# Substitutions in a minibinder against FlgN

The target is the FlgN protein from Paenibacillus.

Target sequence: MSGGTGVSVQQIIGTLTLLNDLHKQLLDIAEEKKQVIIKNDVEGLSQLMTKESRLLKQVAEVDEDRQQATQQFILEKGIRSQLNLTVTEIARLVFQAEERVELLRSKEELTRTIEKLKKVNLQNQQLIQQSLEFVDFSLNMFLGAEDDGFYQRPDQQHGSSRNKTFFDTKA

Starting minibinder: MKDEVKKLLEEFKENTDDEELKEEIEKLEEIVDKSDDPDDKEITAIILAAAALKNDLQNRKIKI

Backbone model:
Amino acid sequence: MSGGTGVSVQQIIGTLTLLNDLHKQLLDIAEEKKQVIIKNDVEGLSQLMTKESRLLKQVAEVDEDRQQATQQFILEKGIRSQLNLTVTEIARLVFQAEERVELLRSKEELTRTIEKLKKVNLQNQQLIQQSLEFVDFSLNMFLGAEDDGFYQRPDQQHGSSRNKTFFDTKA
Amino acid sequence: MKDEVKKLLEEFKENTDDEELKEEIEKLEEIVDKSDDPDDKEITAIILAAAALKNDLQNRKIKI
């Protein structure tokens, strides 16, 4: 006999599975971004960032669903908490071993995908920064257009008394 | 290319609750608006700056 309405663990597992699928799609986009950044394909980069934004909206929606499923599970266990418990903490409340293993496996798969995505995003961040340094003229417009037009910071301006605007190659 | 960049920046601003990121995106919007006819280097820098901001936001938000 089930011990109640009994479906909230499966709802949590379902949202983790959907989150993993969405993060795999984000990972594919992040790998494609690497190539367009290397090739300086700014149109391709813009298109990939638009696709990425649409997927991130879906991630937020499914994560909200996951939080709601978590709250339902906590209430079914008689716990009156408004805090968002981690999946690992929730797993400690799952008494059926098969459900606990499935929940932790789903979390582990999502964690693996997220860690791969974070690594690729860090690589892309470094590539973007390198490309920005290569286009240093536009970086000056981005950082200092409001005050002086040619300077990065007032501190560096004061600290460089040797007419930094003439010969300065420092970023 | 200017219209595409402005549309991209608006999407980024709409898709974040981070006030610090919104402020940085608004600075990029101002740079785009001040330039009547930005050349290829300026457009490239703006898109790369937006990509860097967006990428940083993603890594801060990915938690599970």

All structures and effects described here were computed, not measured, and may not reflect real binding.

## Design 1

The first design carried p.Phe12Arg/p.Glu24Asp/p.Asp56Thr. The binder's Phe12 had rested on target Met49, while Glu24 and Asp56 grazed target Phe142 and Gln125, respectively.

In the prediction, the trio seemed to hurt binding badly. No reliable pose emerged. Putting a charge beside greasy Met49 may have been costly, though no substitution was tested alone.

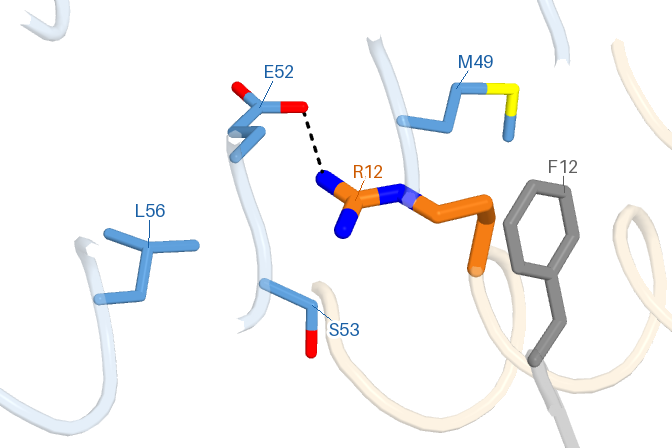
p.Phe12Arg near target Met49 and Glu52, with the old side chain gray, the new one orange and target residues blue. Each close-up shows one of several predicted models, with close polar atoms joined by dashes; the description keeps to bonds found in a majority of the models.

## Design 2

In p.Glu11Gln/p.Asp56Gly/p.Gln58Asn, the best-connected residue replaced was Gln58, which had hydrogen-bonded to target Glu52 and leaned on target Leu56. Glu11 and Asp56 had only brushed the target.

Due to these substitutions, the modelled interaction was severely undermined, leaving no trustworthy pose. Asparagine may have been too short to reach Glu52, and glycine may have loosened the binder's third helix.

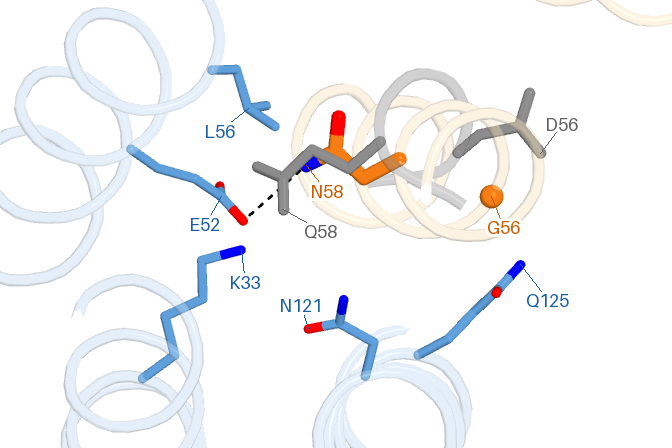
p.Gln58Asn and p.Asp56Gly with target Glu52, Leu56 and Gln125.

## Design 3

Three isoleucines turned polar in p.Ile31Glu/p.Ile47Gln/p.Ile64Asn. Ile31 had touched target Phe142, Ile47 target Val42 and Leu45, and Ile64 target Leu110.

The computed verdict was a heavy loss. The binder could not be placed with confidence, plausibly because all three hydrophobic contacts now had side chains that prefer water.

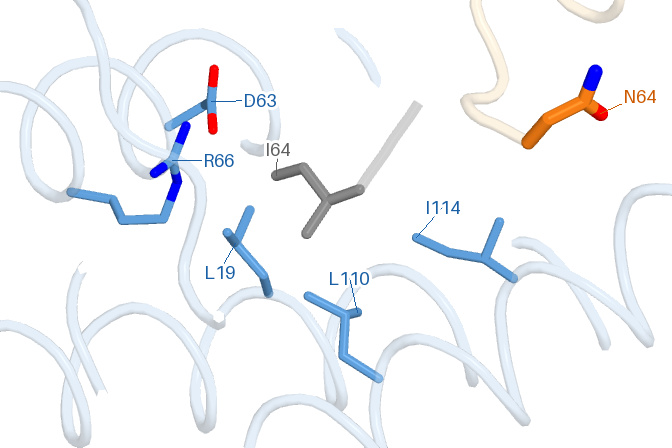
p.Ile64Asn, overlaid on the earlier pose, near target Leu110 and Ile114.

## Design 4

Next came p.Lys54Gln, in the third helix. Lys54 had lain against target Met49, with a salt bridge to target Glu52 and a hydrogen bond to target Ser53.

This change greatly increased the binder's predicted affinity, making it the best design so far. Gln54 hydrogen-bonded to the backbone of target Met49 and nestled against Met49 and Glu52. The pose shifted: binder Glu11 bonded to target Ser53, while binder Asn15 lost its bond to target Lys57. A neutral amide may suit this spot because it is cheaper to shield from water than a charge.

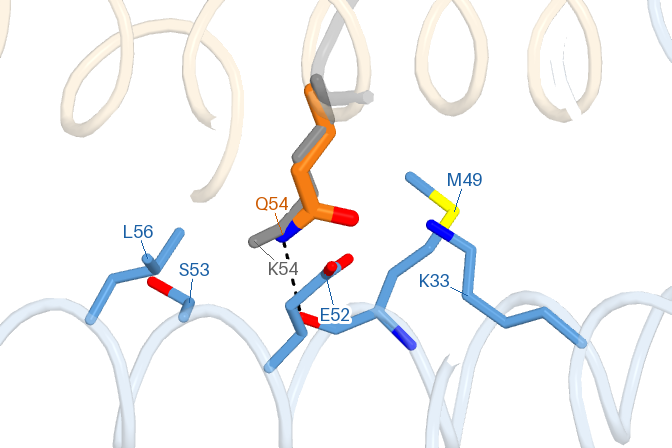
p.Lys54Gln with target Met49, Glu52 and Ser53.

## Design 5

Keeping Gln54, p.Thr44Val/p.Ala45Val/p.Ala51Leu altered three small residues in the same helix. Thr44 had sat on target Val42, Ala45 had skimmed target Leu132, Val135 and Leu139, and Ala51 had fitted against target Leu45 and Met49.

Binding-wise, the variant was predicted to be severely impaired. No dependable pose was found. Larger side chains may have crowded a closely fitting helix face.

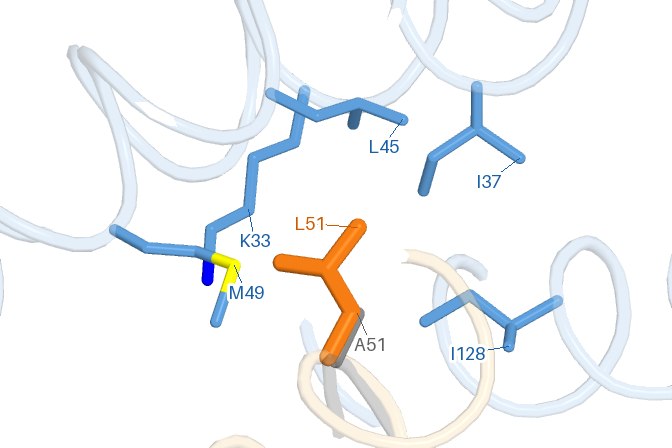
p.Ala51Leu with target Leu45, Met49 and Ile128.

## Design 6

The set p.Ala49Val/p.Ala51Met/p.Gln54Lys enlarged two alanines and restored the lysine. Ala49 had touched target Phe150, Ala51 target Leu45 and Met49, and Gln54 target Met49 and Glu52.

This binder was expected to fall far short of the best design so far. Yet Val49 reached target Leu132, Met51 spread as far as target Lys33, Ile37 and Ile128, and Lys54 regained its salt bridge. The pose shifted, and binder Glu11 lost its bond to target Ser53. Reversing design 4 probably contributed, and the bulkier Met51 may have displaced the helix.

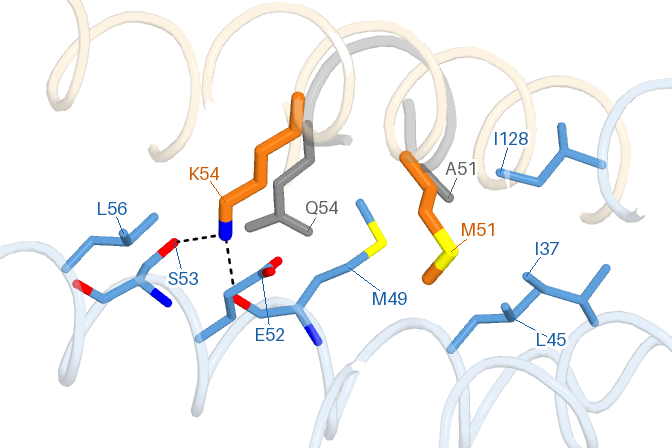
p.Gln54Lys and p.Ala51Met with target Leu45, Met49, Glu52 and Ile128.

## Design 7

A single charge was reversed in p.Lys41Glu. The binder's Lys41 had rested on target Ser138.

The swap seemed not to matter for predicted binding and was not kept. Glu41 touched target Val135 instead, suggesting that this position had little preference between the two charges.

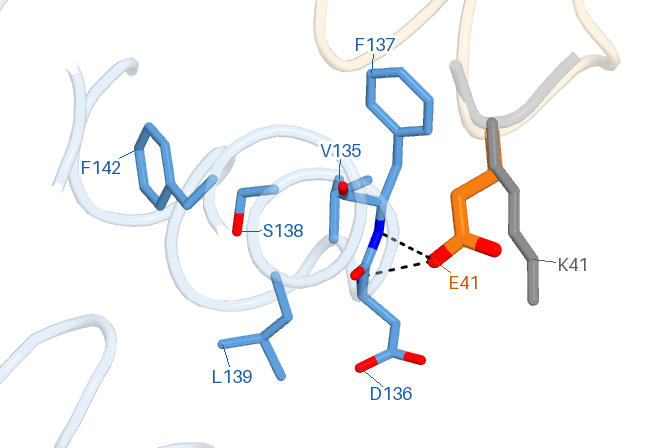
p.Lys41Glu with target Val135 and Ser138.

## Design 8

In p.Ser35Thr/p.Ala52Asn/p.Asn55Ile, the outgoing Ser35 had no lasting target contact, and Ala52 had just reached target Gln125 and Ile128. Asn55 had hydrogen-bonded to target Lys33, Gln125 and the Asn121 backbone.

With these substitutions, the modelled interaction was reinforced, and all three were carried forward. Asn52 bonded to target Gln125 and touched Ile128, while Ile55 lay along target Asn121, Asn124 and Gln125. Thr35 stayed clear. Binder Asp56 also bonded to Gln125, and binder Gln54 to target Lys33. Position 55 may have added close packing while its neighbors took over the hydrogen bonding.

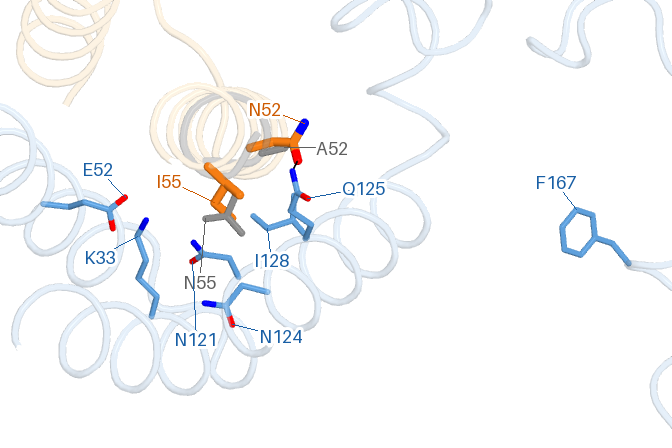
p.Asn55Ile and p.Ala52Asn with target Asn121, Asn124, Gln125 and Ile128.

## Design 9

The charge reversal returned in p.Met1Phe/p.Glu24Gln/p.Lys41Glu. Met1 had touched target Glu43, Glu24 had no regular partner, and Lys41 had grazed target Ser138.

The prediction came back as a loss. Glu41 met target Val135 and Phe137 and bonded to the Asp136 backbone, but neither Phe1 nor Gln24 held a contact. Since p.Lys41Glu had been neutral earlier, suspicion fell on the other two substitutions.

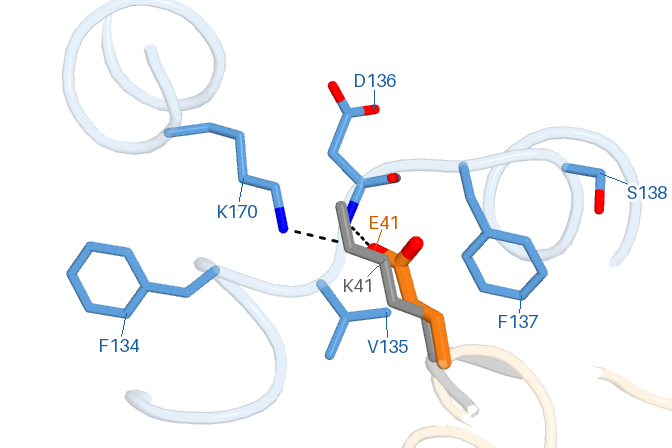
p.Lys41Glu with target Val135, Asp136 and Phe137.

## Design 10

Two isoleucines became their isomer in p.Asn15Asp/p.Ile55Leu/p.Ile62Leu. Asn15 had brushed target Ser53 and Lys57, Ile55 had covered target Asn121, Asn124 and Gln125, and Ile62 had touched target His23 and Ile114.

These changes left the binder's predicted affinity about the same and were set aside. Leu55 kept the same partners, Leu62 moved onto target Leu117 and Lys118, and Asp15 lost touch with the target. Similar hydrophobic bulk apparently sufficed here.

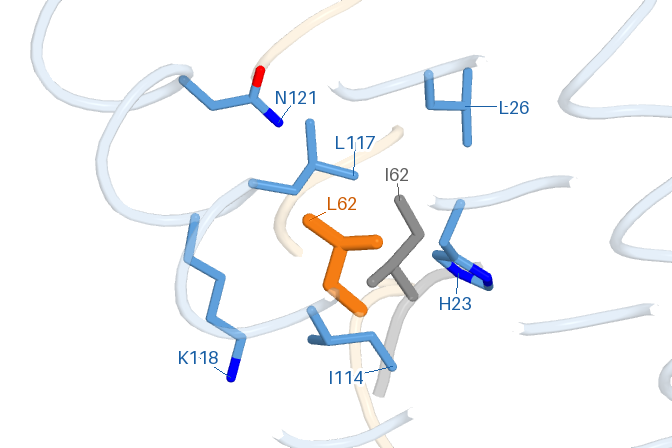
p.Ile62Leu with target His23, Ile114, Leu117 and Lys118.

## Design 11

The substitutions p.Phe12Leu/p.Leu28Met/p.Ile47Leu were all hydrophobic swaps. Phe12 now only grazed target Met49, Leu28 had no steady partner, and Ile47 sat on target Val42 and Leu45.

For binding, the variant was predicted to be much impaired. Leu47 added target Ser46 and Met49, Met28 skimmed target Phe142 and Leu143, and Leu12 held no contact. These contacts did not explain the drop; the binder's own packing may have suffered.

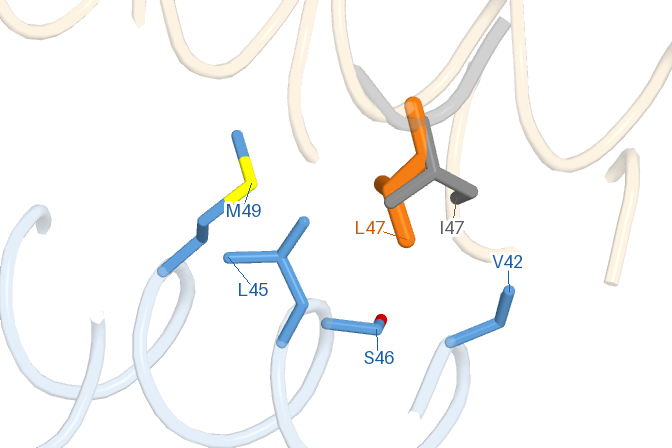
p.Ile47Leu with target Val42, Leu45, Ser46 and Met49.

## Design 12

In the second helix, p.Lys27Met replaced a lysine that had no consistent contact with the target.

The binder with p.Lys27Met roughly matched the best design so far in the model and was not retained. Met27 reached Phe166, near the target's C terminus, a contact that apparently added little.

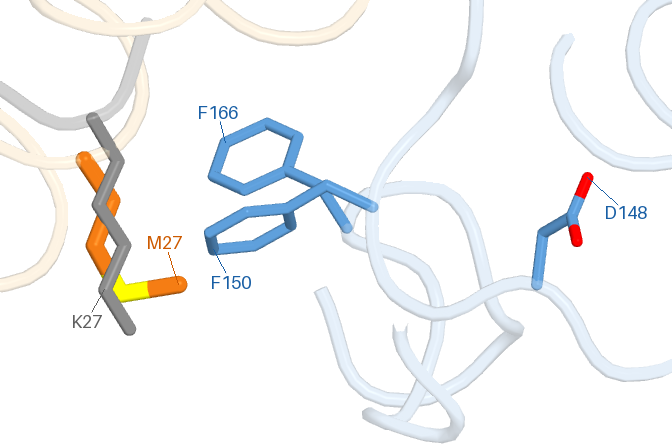
p.Lys27Met with target Phe150 and Phe166.

## Design 13

With p.Ala50Gln, a longer polar side chain entered the third helix. Ala50 had been in faint contact with target Met49.

This substitution seemed to hurt predicted binding greatly. Gln50 still only grazed Met49, but the pose shifted, separating binder Gln54 from target Lys33 and binder Ile62 from target Ile114. The position probably lacked room for glutamine, despite its minor direct role.

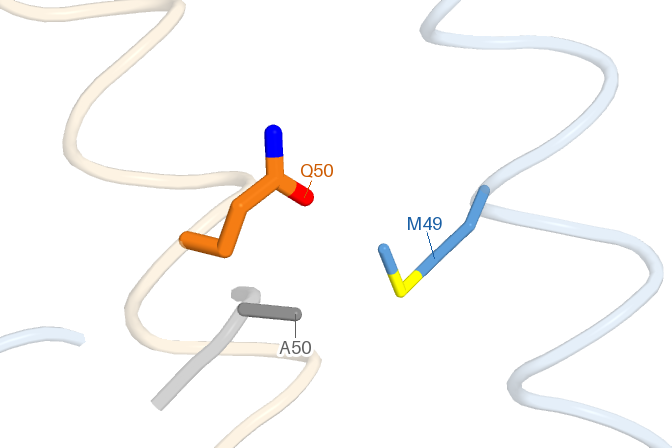
p.Ala50Gln beside target Met49.

## Design 14

Next was p.Leu8Ile/p.Asn52Thr/p.Leu57Ile. Leu8 had leaned on target Met49 and Thr50, Asn52 had bonded to target Gln125, and Leu57 had skimmed target Leu56.

The modelled interaction was essentially undisturbed, and the set was not adopted. Ile8 moved to target Ser46, Thr52 only brushed target Ile128, and Ile57 behaved like the leucine. The lost bond to Gln125 was perhaps dispensable, or offset by a new one from binder Asn15 to the backbone of target Ser53.

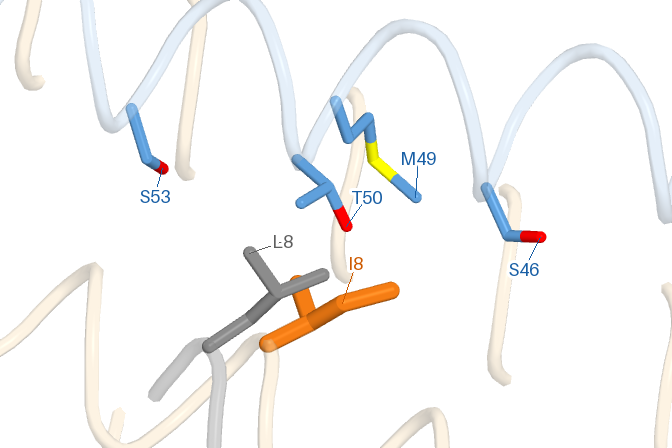
p.Leu8Ile with target Ser46, Met49 and Thr50.

## Design 15

In the binder's tail, p.Ile62Val trimmed one carbon from a residue resting on target His23 and Ile114.

The computed verdict was neutral, so isoleucine stayed. The pose shifted, and Val62 only brushed target His23, Val59, Asp63 and Ile114. Isoleucine's grip there had perhaps been modest anyway.

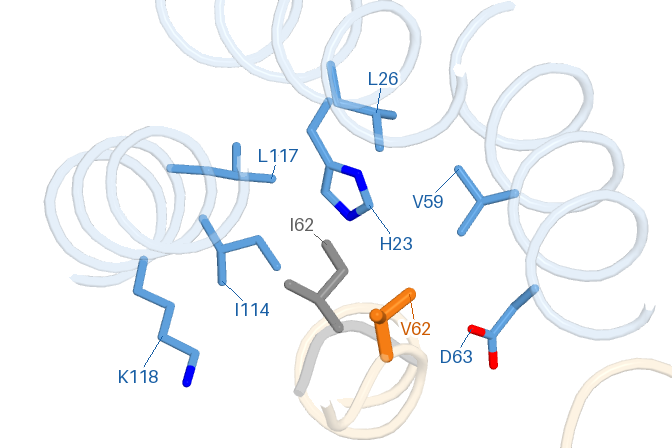
p.Ile62Val with target His23, Val59, Asp63 and Ile114.

## Design 16

The combination p.Met1Trp/p.Asn15Asp/p.Ile55Leu revisited three positions. Met1 had touched target Glu43, Asn15 had grazed target Ser53 and Lys57, and Ile55 had lain along target Asn121, Asn124 and Gln125.

These changes sharply decreased the binder's predicted affinity. It took a different pose, with Leu55 on target Leu117 and Asn121, and no stable partner for Trp1 or Asp15. Design 10 had tolerated Asp15 and Leu55, albeit alongside Leu62, so tryptophan was the likeliest cause.

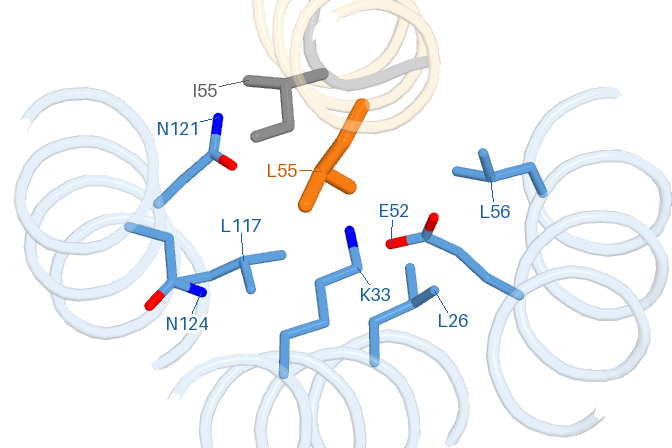
p.Ile55Leu with target Leu117, Asn121 and Asn124.

## Design 17

With p.Ile62Trp, the largest side chain replaced the isoleucine on target His23 and Ile114.

Binding-wise, the variant was predicted to be about unchanged, and it was not kept. Trp62 hydrogen-bonded to His23 and added target Leu117 and Lys118. However, the pose shifted, parting binder Gln54 from target Lys33 and binder Ile64 from target Ile114. Gains and losses may have cancelled.

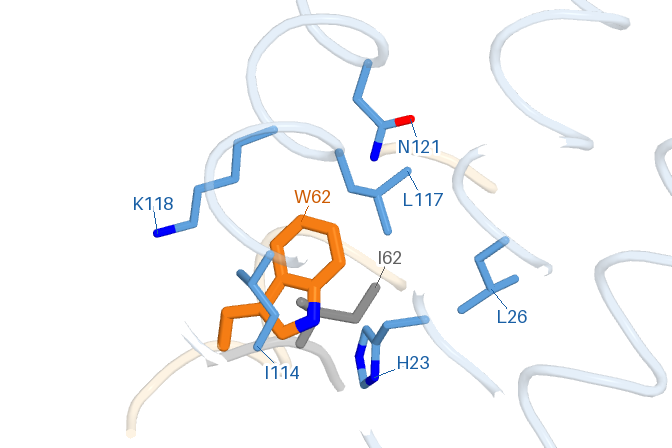
p.Ile62Trp with target His23, Ile114, Leu117 and Lys118.

## Design 18

In p.Asn15Leu/p.Lys61Ile/p.Ile62Phe, every incoming residue was hydrophobic. Asn15 had skimmed target Ser53 and Lys57, Lys61 had no steady partner, and Ile62 had touched target His23 and Ile114.

This binder was predicted to outbind the best design so far, and replaced it. Phe62 settled among target His23, Leu26, Leu56, Ile114, Leu117 and Lys118. Leu15 covered target Leu56 and Lys57, and Ile61 grazed target Leu56 and Val59. As the pose shifted, binder Glu11 gained a salt bridge to Lys57. Burying the surface around Leu56 probably helped, though no single substitution could be credited.

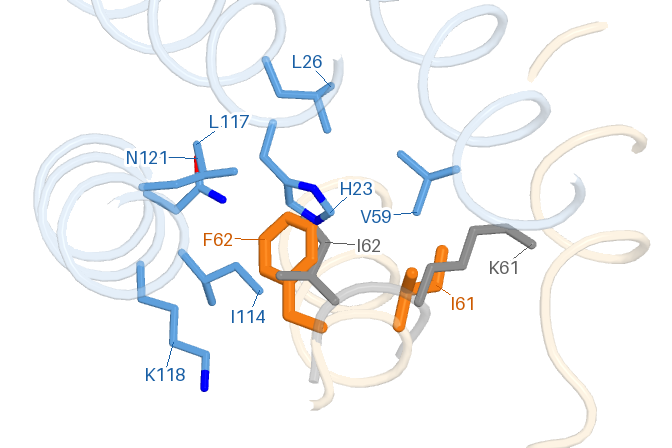
p.Ile62Phe and p.Lys61Ile with target His23, Leu26, Val59, Ile114 and Leu117.

## What FlgN wants from a binder

Design 18 was the best overall, with a confidently modelled interface and far better predicted binding than the start. It carried p.Asn15Leu/p.Ser35Thr/p.Ala52Asn/p.Lys54Gln/p.Asn55Ile/p.Lys61Ile/p.Ile62Phe.

Final sequence: MKDEVKKLLEEFKELTDDEELKEEIEKLEEIVDKTDDPDDKEITAIILAAANLQIDLQNRIFKI

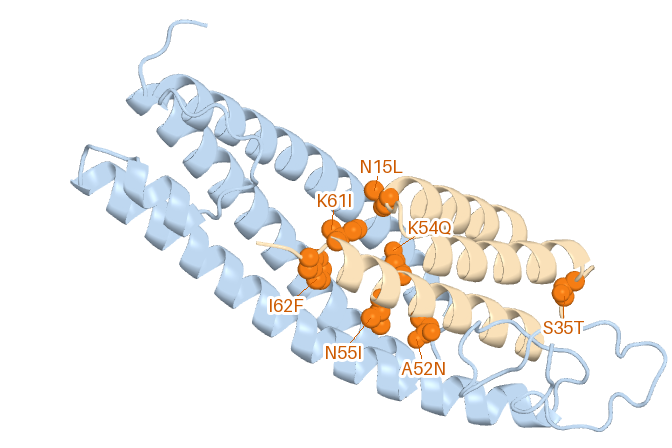
The final complex, with the target pale blue, the binder pale orange and side chains that differ from the start as orange spheres.

The predictions favored a closely fitting third helix. Binder Thr44, Ile47 and Ala51 covered the target's Val42, Leu45 and Met49 patch, while binder Leu48 met target Ile128 and Leu132. Glutamine at 54, bonded to the target's Met49 backbone, was the one gain traced to a single substitution. Aliphatic bulk at 55 was flanked by polar residues: binder Asn52 and Asp56 bonded to target Gln125, and binder Gln58 to target Glu52 and Asn121.

The best model also placed phenylalanine at 62, in the pocket around target Leu26 and Leu117, although valine, leucine and tryptophan there had performed about like isoleucine. From the first helix, Leu8 and Leu15 covered target Met49 and Leu56, and Glu11 paired with target Lys57.

The predictions argued most directly against lysine at binder position 54 and glutamine at 50. Less certainly, since these came in combinations, they disfavored enlarging Ala51, replacing Phe12 or Ile47, and putting an aromatic residue at position 1.